RimP and a nanobody: a residue-by-residue review of one binding site

The target was the ribosome maturation factor RimP from Bacteroidota, a protein that helps assemble the small ribosomal subunit. The site poses a mixed chemical problem. One strand, E67 to S72, offers its backbone for pairing. Beside it, a helix presents a greasy patch (I45, C48, I49) that gives way to charged and polar residues (S52, R53, E56). R61, E62 and D76 add more charge around the edges. A binder has to pair with the strand, cover the grease and answer the charges all at once.

Target sequence: MIKRQEIEDLIAEQLEGTDQFLVELTINEANKIQVFLDSDSQLTITDCIKVSRQIESNLDREEDDFELNVSSAGLDLPLRKQRQYKKHLNKLMKIKTNNDETLLLRMDKVNDKSIEGIPLKKNKNAKKGAKKQFIELERVEIPFSSIIEGKIEVVF

The binder was a nanobody, with residues numbered sequentially along the chain. Every structure and every binding outcome below was computed by a model; none was measured.

Starting nanobody sequence: QVQLQESGGGLVQAGSSLRLACAATGSTGSISIFGWYRQAPGKQRGMVAIIESDGSTEYADSVKGRFTISRDNAKNTVYLQMNSLKPEDTATYYCHAIGPSVSPGYFQVRSYWGQGTQVTVSS

A model of the two together, with the target as the first chain:
């Protein structure tokens, strides 16, 4: 069986001294290994290639063959780690909370256990292309413990 | 999917040369890195040479000065020129490729392997 800990150790060794980190590692029953990475700055394809080489060069295939994919976390994917939030300061976030409410938040602060920002609500009276497409609501603090899903919201 | 097909292996005497080739075929994708790896019986698969799309190369210490990796980007083909072959170079040689897979909102790097070609160097 492919050992999850061995893969995690290889990844950690490659990322030592960088601002990159493992977001998620999955291994299915067909030995398909999926590695999702992010960084405090801008993750590149080269960064993913280096992790791929680290695993491919050091993980033994003699007993168990495998398929390896190394990916960025992506803008369309939910944020999985609290560490991911900090680089998205002042961006619009779609936040789903544990009471099944969803809010659009301009996040301007990330604390150890929470995020803060200005919730936005669509302005029903705004014409297409107007700068005031959103109404600002009262500032909120949202604990990470209450966040079920956070995603970057793309505004056109 | 990308498929890698090696050619050029064989049995040669020590001191001889061989040239391996590996052609990438299949679905569309840019290959960022080609590589040659080798595996002798009972040993782990080890890197021999790697070449990036910009022509940058890396070699294992045991083959520096004797082996040369090159690529033809138009043909999606990588070559390994192996000179001054030694019995220690006897192994199955595997073509390896790393290429991006396009997905909306993120990028992914996938690893591909050939089936291997045998190189045997007699003393």

In the starting model, CDR3 ran alongside the target strand. The backbones of F107, V109 and S111 paired with target S72, V70 and L68, and G105 paired with L75 in the neighboring loop. The side chains of F107 and V109 covered the greasy patch, while R110 formed a salt bridge with E67 and CDR2 residue E58 formed one with R53.

1. The first candidate carried S32P in CDR1 with G105R and F107R in CDR3. S32 had only grazed target I49, G105 had paired through its backbone with L75, and F107 had covered L43, T44, I45, C48 and S72. Bottom line on S32P, G105R and F107R: predicted binding unaffected, so the start remained the best design so far. P32 now rested on I49. R105 lost the L75 pairing and only brushed D76. R107 gave up the greasy contacts, but its side chain hydrogen-bonded to the backbone of L43 and its own backbone stayed bonded to S72. The new polar contact may have offset the lost grease.

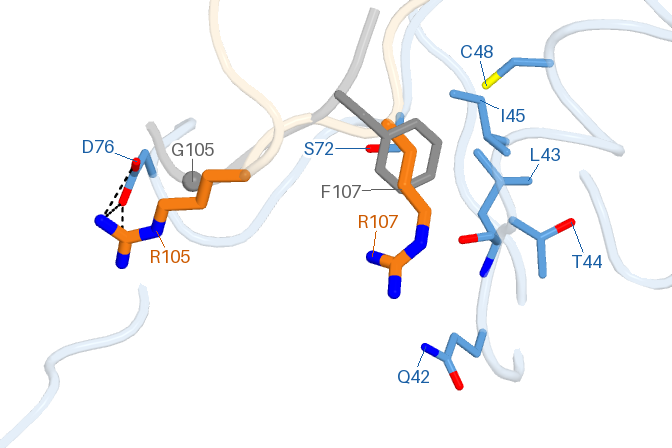
Close-up of F107R and G105R near target residues L43, T44, I45, C48, S72 and D76, with the old side chains in gray, the new ones in orange and the target's residues in blue. These views use one predicted model apiece and draw its polar contacts as dashes; the description keeps to bonds found in a majority of the models.

2. The next candidate paired I33L in CDR1 with G105N in CDR3. I33 had sat against target I49, and G105 had made only its backbone pairing with L75. Honestly, the I33L and G105N mutant looked like an improvement in the predictions, and it became the best design so far. L33 had shifted to R53. N105 kept the L75 pairing and added contact with D76, and framework residue Q39 gained a hydrogen bond to E62. The extra polar contacts probably helped, though the two mutations were not separated.

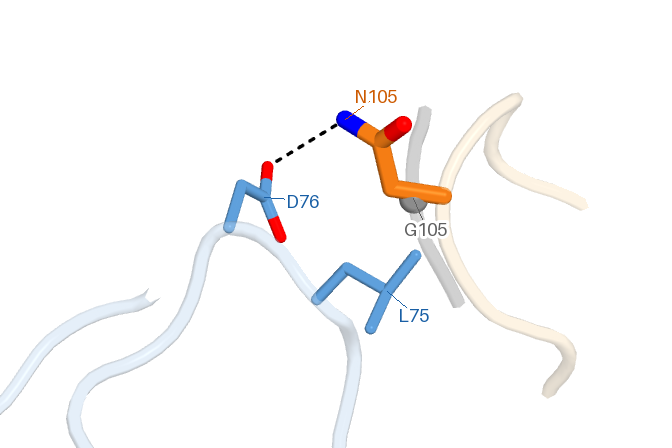
Close-up of G105N beside target residues L75 and D76.

3. N105R, Y106L and R110E, all in CDR3, came together. N105 had paired with L75 and touched D76, and Y106 had rested on G74. R110 had bridged to E67 and hydrogen-bonded to N69, though it also sat near the like-charged K32. For this binder, N105R, Y106L and R110E were predicted to hinder binding, and the best design so far stood. R105 and L106 did little more than graze L75, and F107 lost C48. E110 now faced E67, acid against acid, and that repulsion is the likeliest cause, although three mutations share the blame.

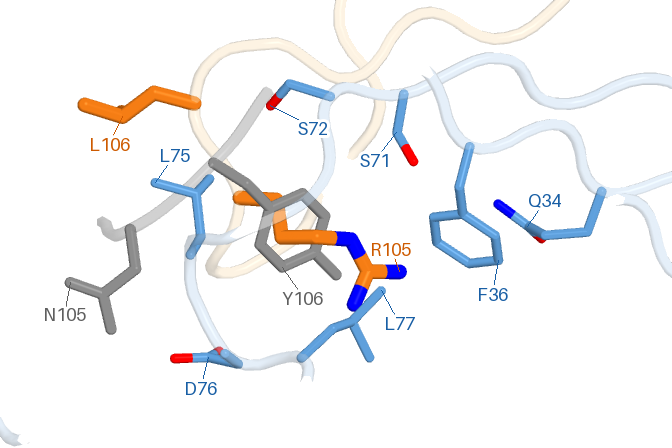
Close-up of Y106L and N105R near target residues S71, S72, L75 and D76.

4. This candidate combined Y106W, R110Q and S111L. Y106 had touched G74, and R110 had held E67 and N69. S111 had hydrogen-bonded to E56 while its backbone paired with L68. Here is the call for Y106W, R110Q and S111L: predicted binding was far down, and nothing was carried forward. W106 and Q110 made only glancing contacts. L111 lay against L68 but lost both the backbone pairing there and the bond to E56. Leucine's side chain cannot hydrogen-bond and glutamine carries no charge, so the polar end of the site was probably left unanswered.

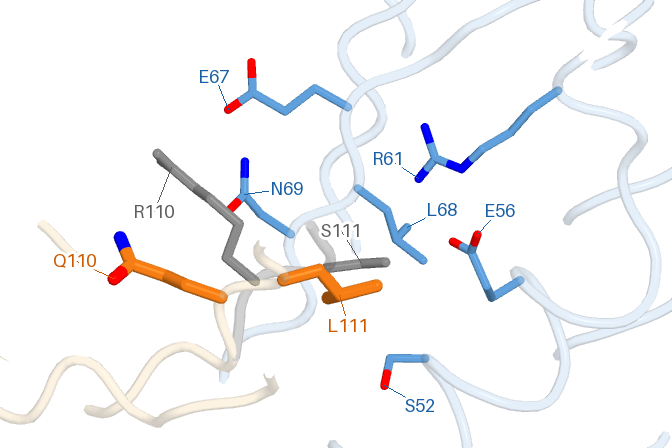
Close-up of S111L and R110Q near target residues E56, R61, E67, L68 and N69.

5. I50S and E58D in CDR2 were joined by F107Y in CDR3. I50 had grazed target R53, E58 had formed a salt bridge with R53, and F107 had covered the patch from L43 to C48 along with S72. Scoring of I50S, E58D and F107Y against the target placed the candidate below the running best in predicted binding, so the best design so far was kept. S50 gained a hydrogen bond to R53, but D58 merely brushed it. Y107 kept its backbone bonds to S72 but lost C48, and V109 lost I49. The weakened charge pairing and thinner greasy contact may both have contributed.

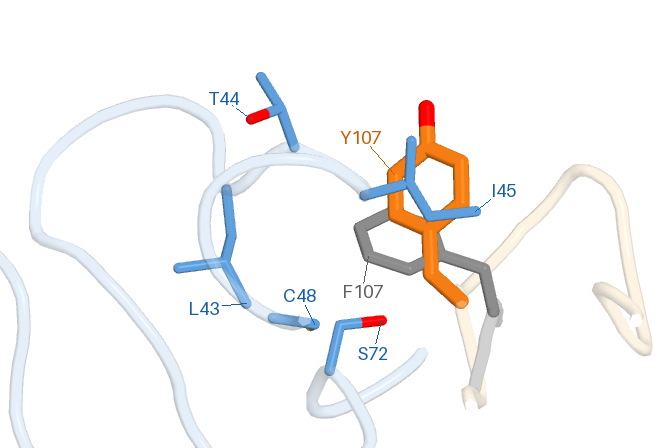
Close-up of F107Y among target residues L43, T44, I45, C48 and S72.

6. E58D and F107Y appeared again, this time with V109A. E58 had bridged to R53, F107 had covered the greasy patch, and V109 had filled the space between I45, C48, I49 and V70 while its backbone paired with V70. Predicted binding of the target by this binder after E58D, F107Y and V109A remained comparable, and the best design so far did not change. D58 held its salt bridge here. Y107 touched L43, T44 and I45, and A109 kept C48, I49 and the V70 pairing. Alanine is smaller but still nonpolar, which may be why it was tolerated. The result also suggests that E58D and F107Y need not be harmful, leaving I50S as a suspect in the previous candidate.

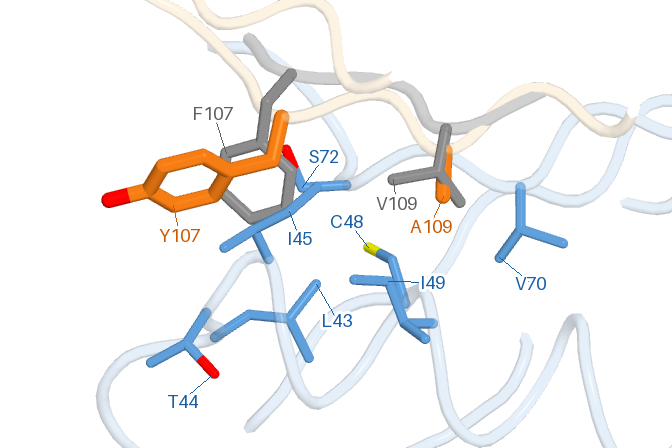
Close-up of F107Y and V109A near target residues L43, T44, I45, C48, I49 and V70.

7. I98L and F107G both fell in CDR3. I98 had sat on target I49, and F107 had been the broadest greasy contact in the interface, with backbone bonds to S72. Bottom line on I98L and F107G: much poorer predicted binding, with the best design so far retained. L98 kept I49 and reached S52 as well. G107 only skimmed I45, C48, S71 and S72, and the backbone bonds to S72 were gone. Glycine has no side chain to cover grease, so F107G is the likelier culprit, though it was not tested alone.

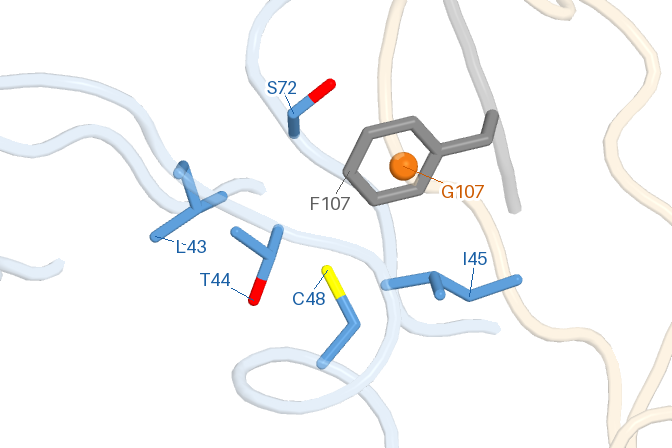
Close-up of F107G near target residues L43, T44, I45, C48 and S72.

8. Y106W returned, now with V109D. Y106 had touched G74, while V109 had been buried against I45, C48, I49 and V70. Honestly, the Y106W and V109D mutant looked like a large step backward in predicted binding, and the best design so far stayed in place. The model did not settle on a trustworthy placement, so no new contacts can be read. A negative charge set against a greasy patch is a plausible reason.

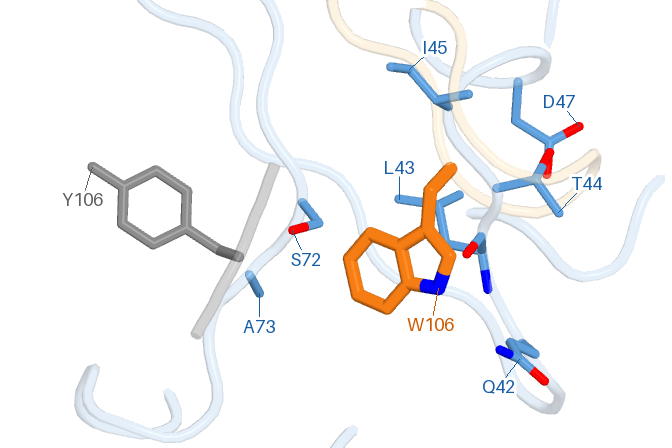
Close-up of Y106W, with the variant laid onto the earlier design's pose, near target residues T44, I45, S72 and A73.

9. N105R, F107L and S111Q were made together. N105 had paired with L75 and touched D76, F107 had covered the greasy patch, and S111 had bonded to E56 and paired with L68. For this binder, N105R, F107L and S111Q were predicted to hinder binding, so the best design so far held. R105 formed a salt bridge with D76 but lost the L75 pairing. L107 kept T44, I45 and its backbone bonds to S72. Q111 hydrogen-bonded to S52 but lost the L68 pairing. The new polar contacts probably did not repay the lost backbone pairings.

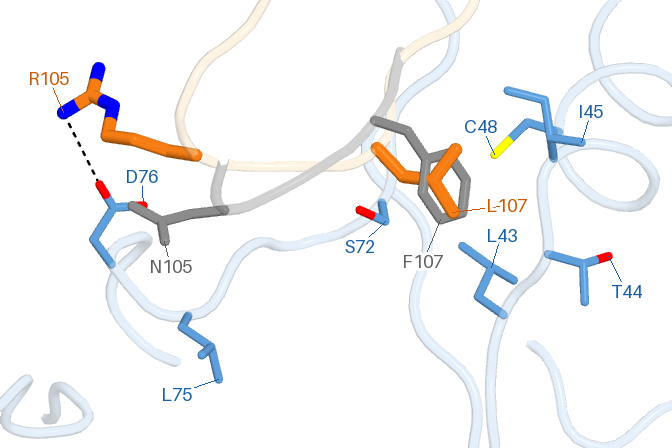
Close-up of F107L and N105R near target residues T44, I45, S72, L75 and D76.

10. S32A was combined with N105G, which restored the starting residue at position 105. S32 had grazed I49, and N105 had paired with L75 and touched D76. Here is the call for S32A and N105G: predicted binding was flat, and the best design so far was unchanged. A32 grazed I49 just as serine had. G105 skimmed the loop from S72 to L75 without a clear pairing, L33 lost R53, and P100 picked up I45. That last greasy contact may have compensated. The result also leaves it doubtful that G105N drove the earlier gain.

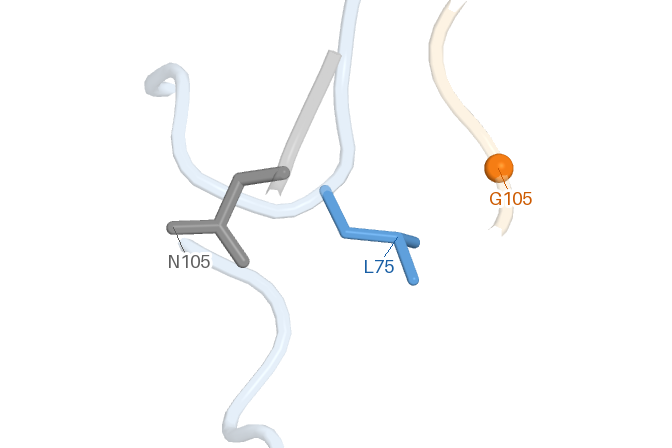
Close-up of N105G beside target residue L75, with the old binder laid onto the new pose.

11. G29I and S32A in CDR1 accompanied F107L. G29 had made no steady contact, S32 had grazed I49, and F107 had covered the greasy patch. Scoring of G29I, S32A and F107L against the target placed the candidate level with the running best in predicted binding, so no mutation was adopted. I29 still touched nothing steadily, and A32 still grazed I49. L107 lost L43 and C48 but kept T44, I45 and the backbone bonds to S72. Leucine is greasy too, which probably explains the tolerance.

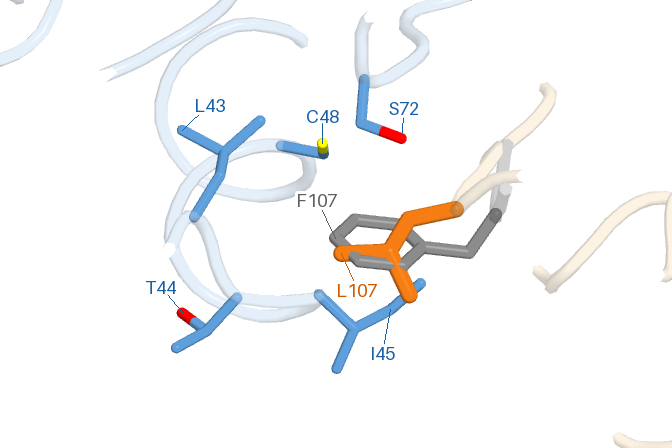
Close-up of F107L near target residues L43, T44, I45, C48 and S72.

12. N105L, F107V and Q108E changed three CDR3 positions at once. N105 had paired with L75 and touched D76, F107 had covered the greasy patch, and Q108 had bonded to S71 and rested on N69. Predicted binding of the target by this binder after N105L, F107V and Q108E improved, and the candidate became the best design so far. L105 kept the L75 pairing and reached V154 and F156 as well as D76. V107 touched only I45 but kept its backbone bonds to S72, while E108 bonded to N69. P100 and V102 both moved onto I45, although R110 lost its bridge to E67. The new greasy contacts, especially those of L105, are the likely source of the gain, but the mutations were not separated.

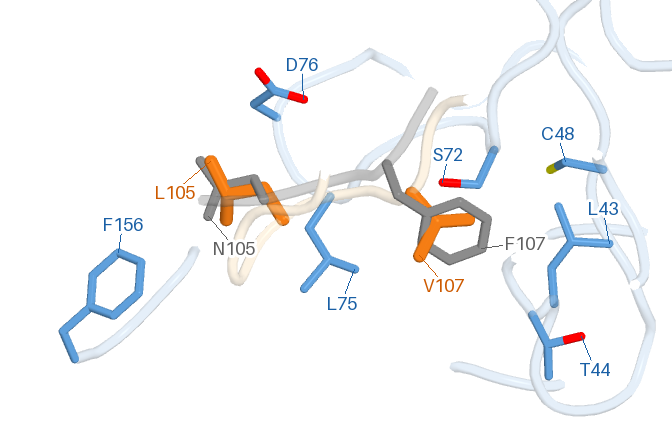
Close-up of F107V and N105L near target residues T44, C48, S72, L75, D76 and F156.

13. Y106T, V107L and S111E were tried on the new design. Y106 had grazed S72 and G74, V107 had rested on I45, and S111 had bonded to E56 and paired with L68. Bottom line on Y106T, V107L and S111E: far poorer predicted binding, leaving the best design so far as it was. T106 grazed the same residues as before, and L107 gained L43, T44 and S72. E111 formed a salt bridge with R61 but sat close to E56, and its backbone pairing with L68 was lost. E58 also let go of R53. Repulsion between E111 and E56 is a reasonable suspect.

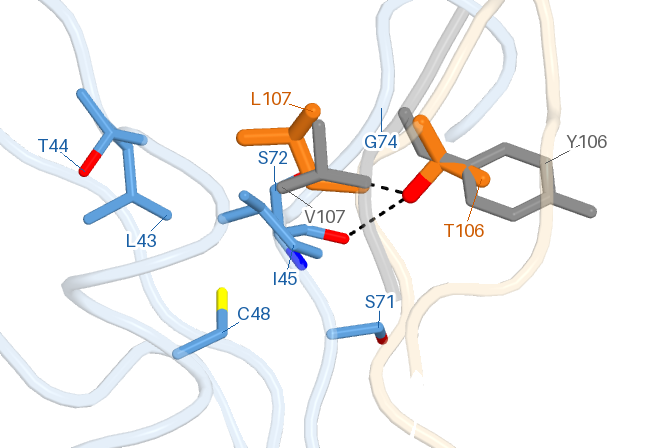
Close-up of V107L and Y106T near target residues L43, T44, I45, S72 and G74.

14. E52N in CDR2 joined G99L and E108S in CDR3. Neither E52 nor G99 had touched the target steadily, while E108 had bonded to N69 and lain against N69 and S71. Honestly, the E52N, G99L and E108S mutant looked like an improvement in the predictions, and it became the best design so far. N52 and L99 still made no steady contact. S108 kept the hydrogen bond to N69 and its place against S71, while V107 gained T44 and V109 gained I45. These modest changes do not really explain the gain, and no single mutation can be credited.

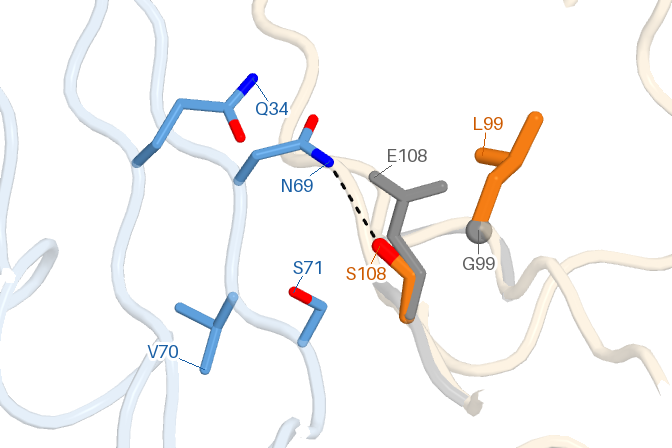
Close-up of E108S and G99L near target residues N69, V70 and S71.

15. S32G was paired with S111Y. S32 had grazed I45 and I49, and S111 had bonded to E56 and paired with L68. For this binder, S32G and S111Y were predicted to hinder binding severely, and the best design so far was kept. G32 touched nothing steadily. Y111 lay against S52 and lost both E56 and the L68 pairing, while L33 and I50 came away from R53. The bulk of tyrosine probably did not fit where serine had sat.

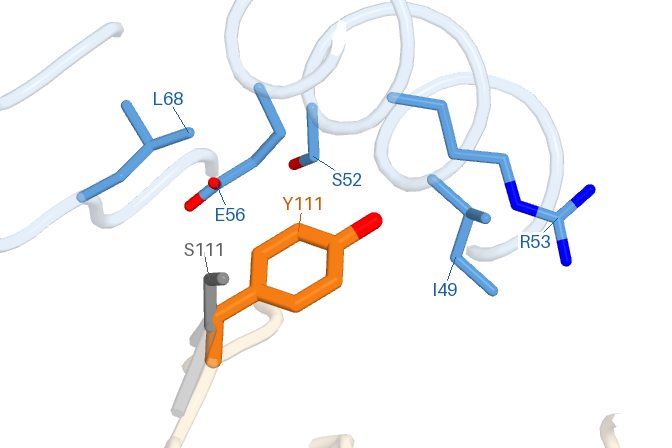
Close-up of S111Y near target residues S52, R53, E56 and L68.

16. P104L and V109H were made together. P104 had only grazed L75, while V109 had been buried against I45, C48, I49 and V70 with its backbone paired to V70. Here is the call for P104L and V109H: predicted binding was far down, and neither mutation was kept. The model gave no placement reliable enough to read contacts from. Histidine is larger and more polar than valine, which probably suits this greasy spot poorly.

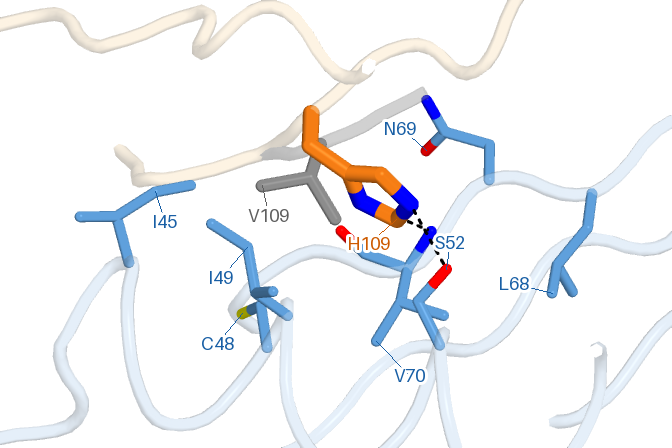
Close-up of V109H near target residues I45, C48, I49 and V70.

The best design overall was the one carrying E52N, G99L and E108S on top of the earlier gains. Relative to the start it had I33L, E52N, G99L, G105L, F107V and Q108S, and its predicted binding was far better than the starting nanobody's.

Final nanobody sequence: QVQLQESGGGLVQAGSSLRLACAATGSTGSISLFGWYRQAPGKQRGMVAIINSDGSTEYADSVKGRFTISRDNAKNTVYLQMNSLKPEDTATYYCHAILPSVSPLYVSVRSYWGQGTQVTVSS

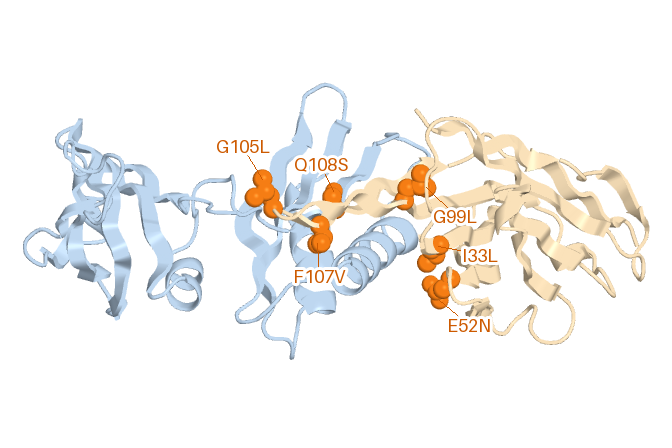
The whole final complex, with the target in pale blue, the binder in pale orange and the side chains that differ from the start shown as orange spheres.

What this target wants, as far as the predictions favor anything, is a CDR3 that pairs with the strand and presents the right side chain at each step. Position 109 should be small and greasy to sit among I45, C48, I49 and V70: valine served best, alanine was tolerated, and both candidates with a charged or more polar residue there fell far behind. Position 107 should keep its backbone bonds to S72. Valine sits there in the best design, and several other side chains were tolerated in some combinations, but glycine coincided with a large loss. Position 111 favors serine, which bonds to E56 while its backbone pairs with L68. Leucine, glutamine, glutamate and tyrosine all lost that pairing and all appeared in weaker candidates, though never alone.

Around that core, leucine at 105 is favored for reaching V154 and F156, while arginine there brought no predicted gain in any combination. A small polar residue at 108 suits N69. An arginine at 110 suits E67, and an acid at 58 suits R53. Changes at 106 appeared only in weaker candidates, always with other suspects, so leaving the tyrosine alone is the cautious choice. Above all, the predictions advise against placing an acid beside E56 or E67, putting charge into the greasy patch, or trading a backbone pairing for a single new side-chain contact.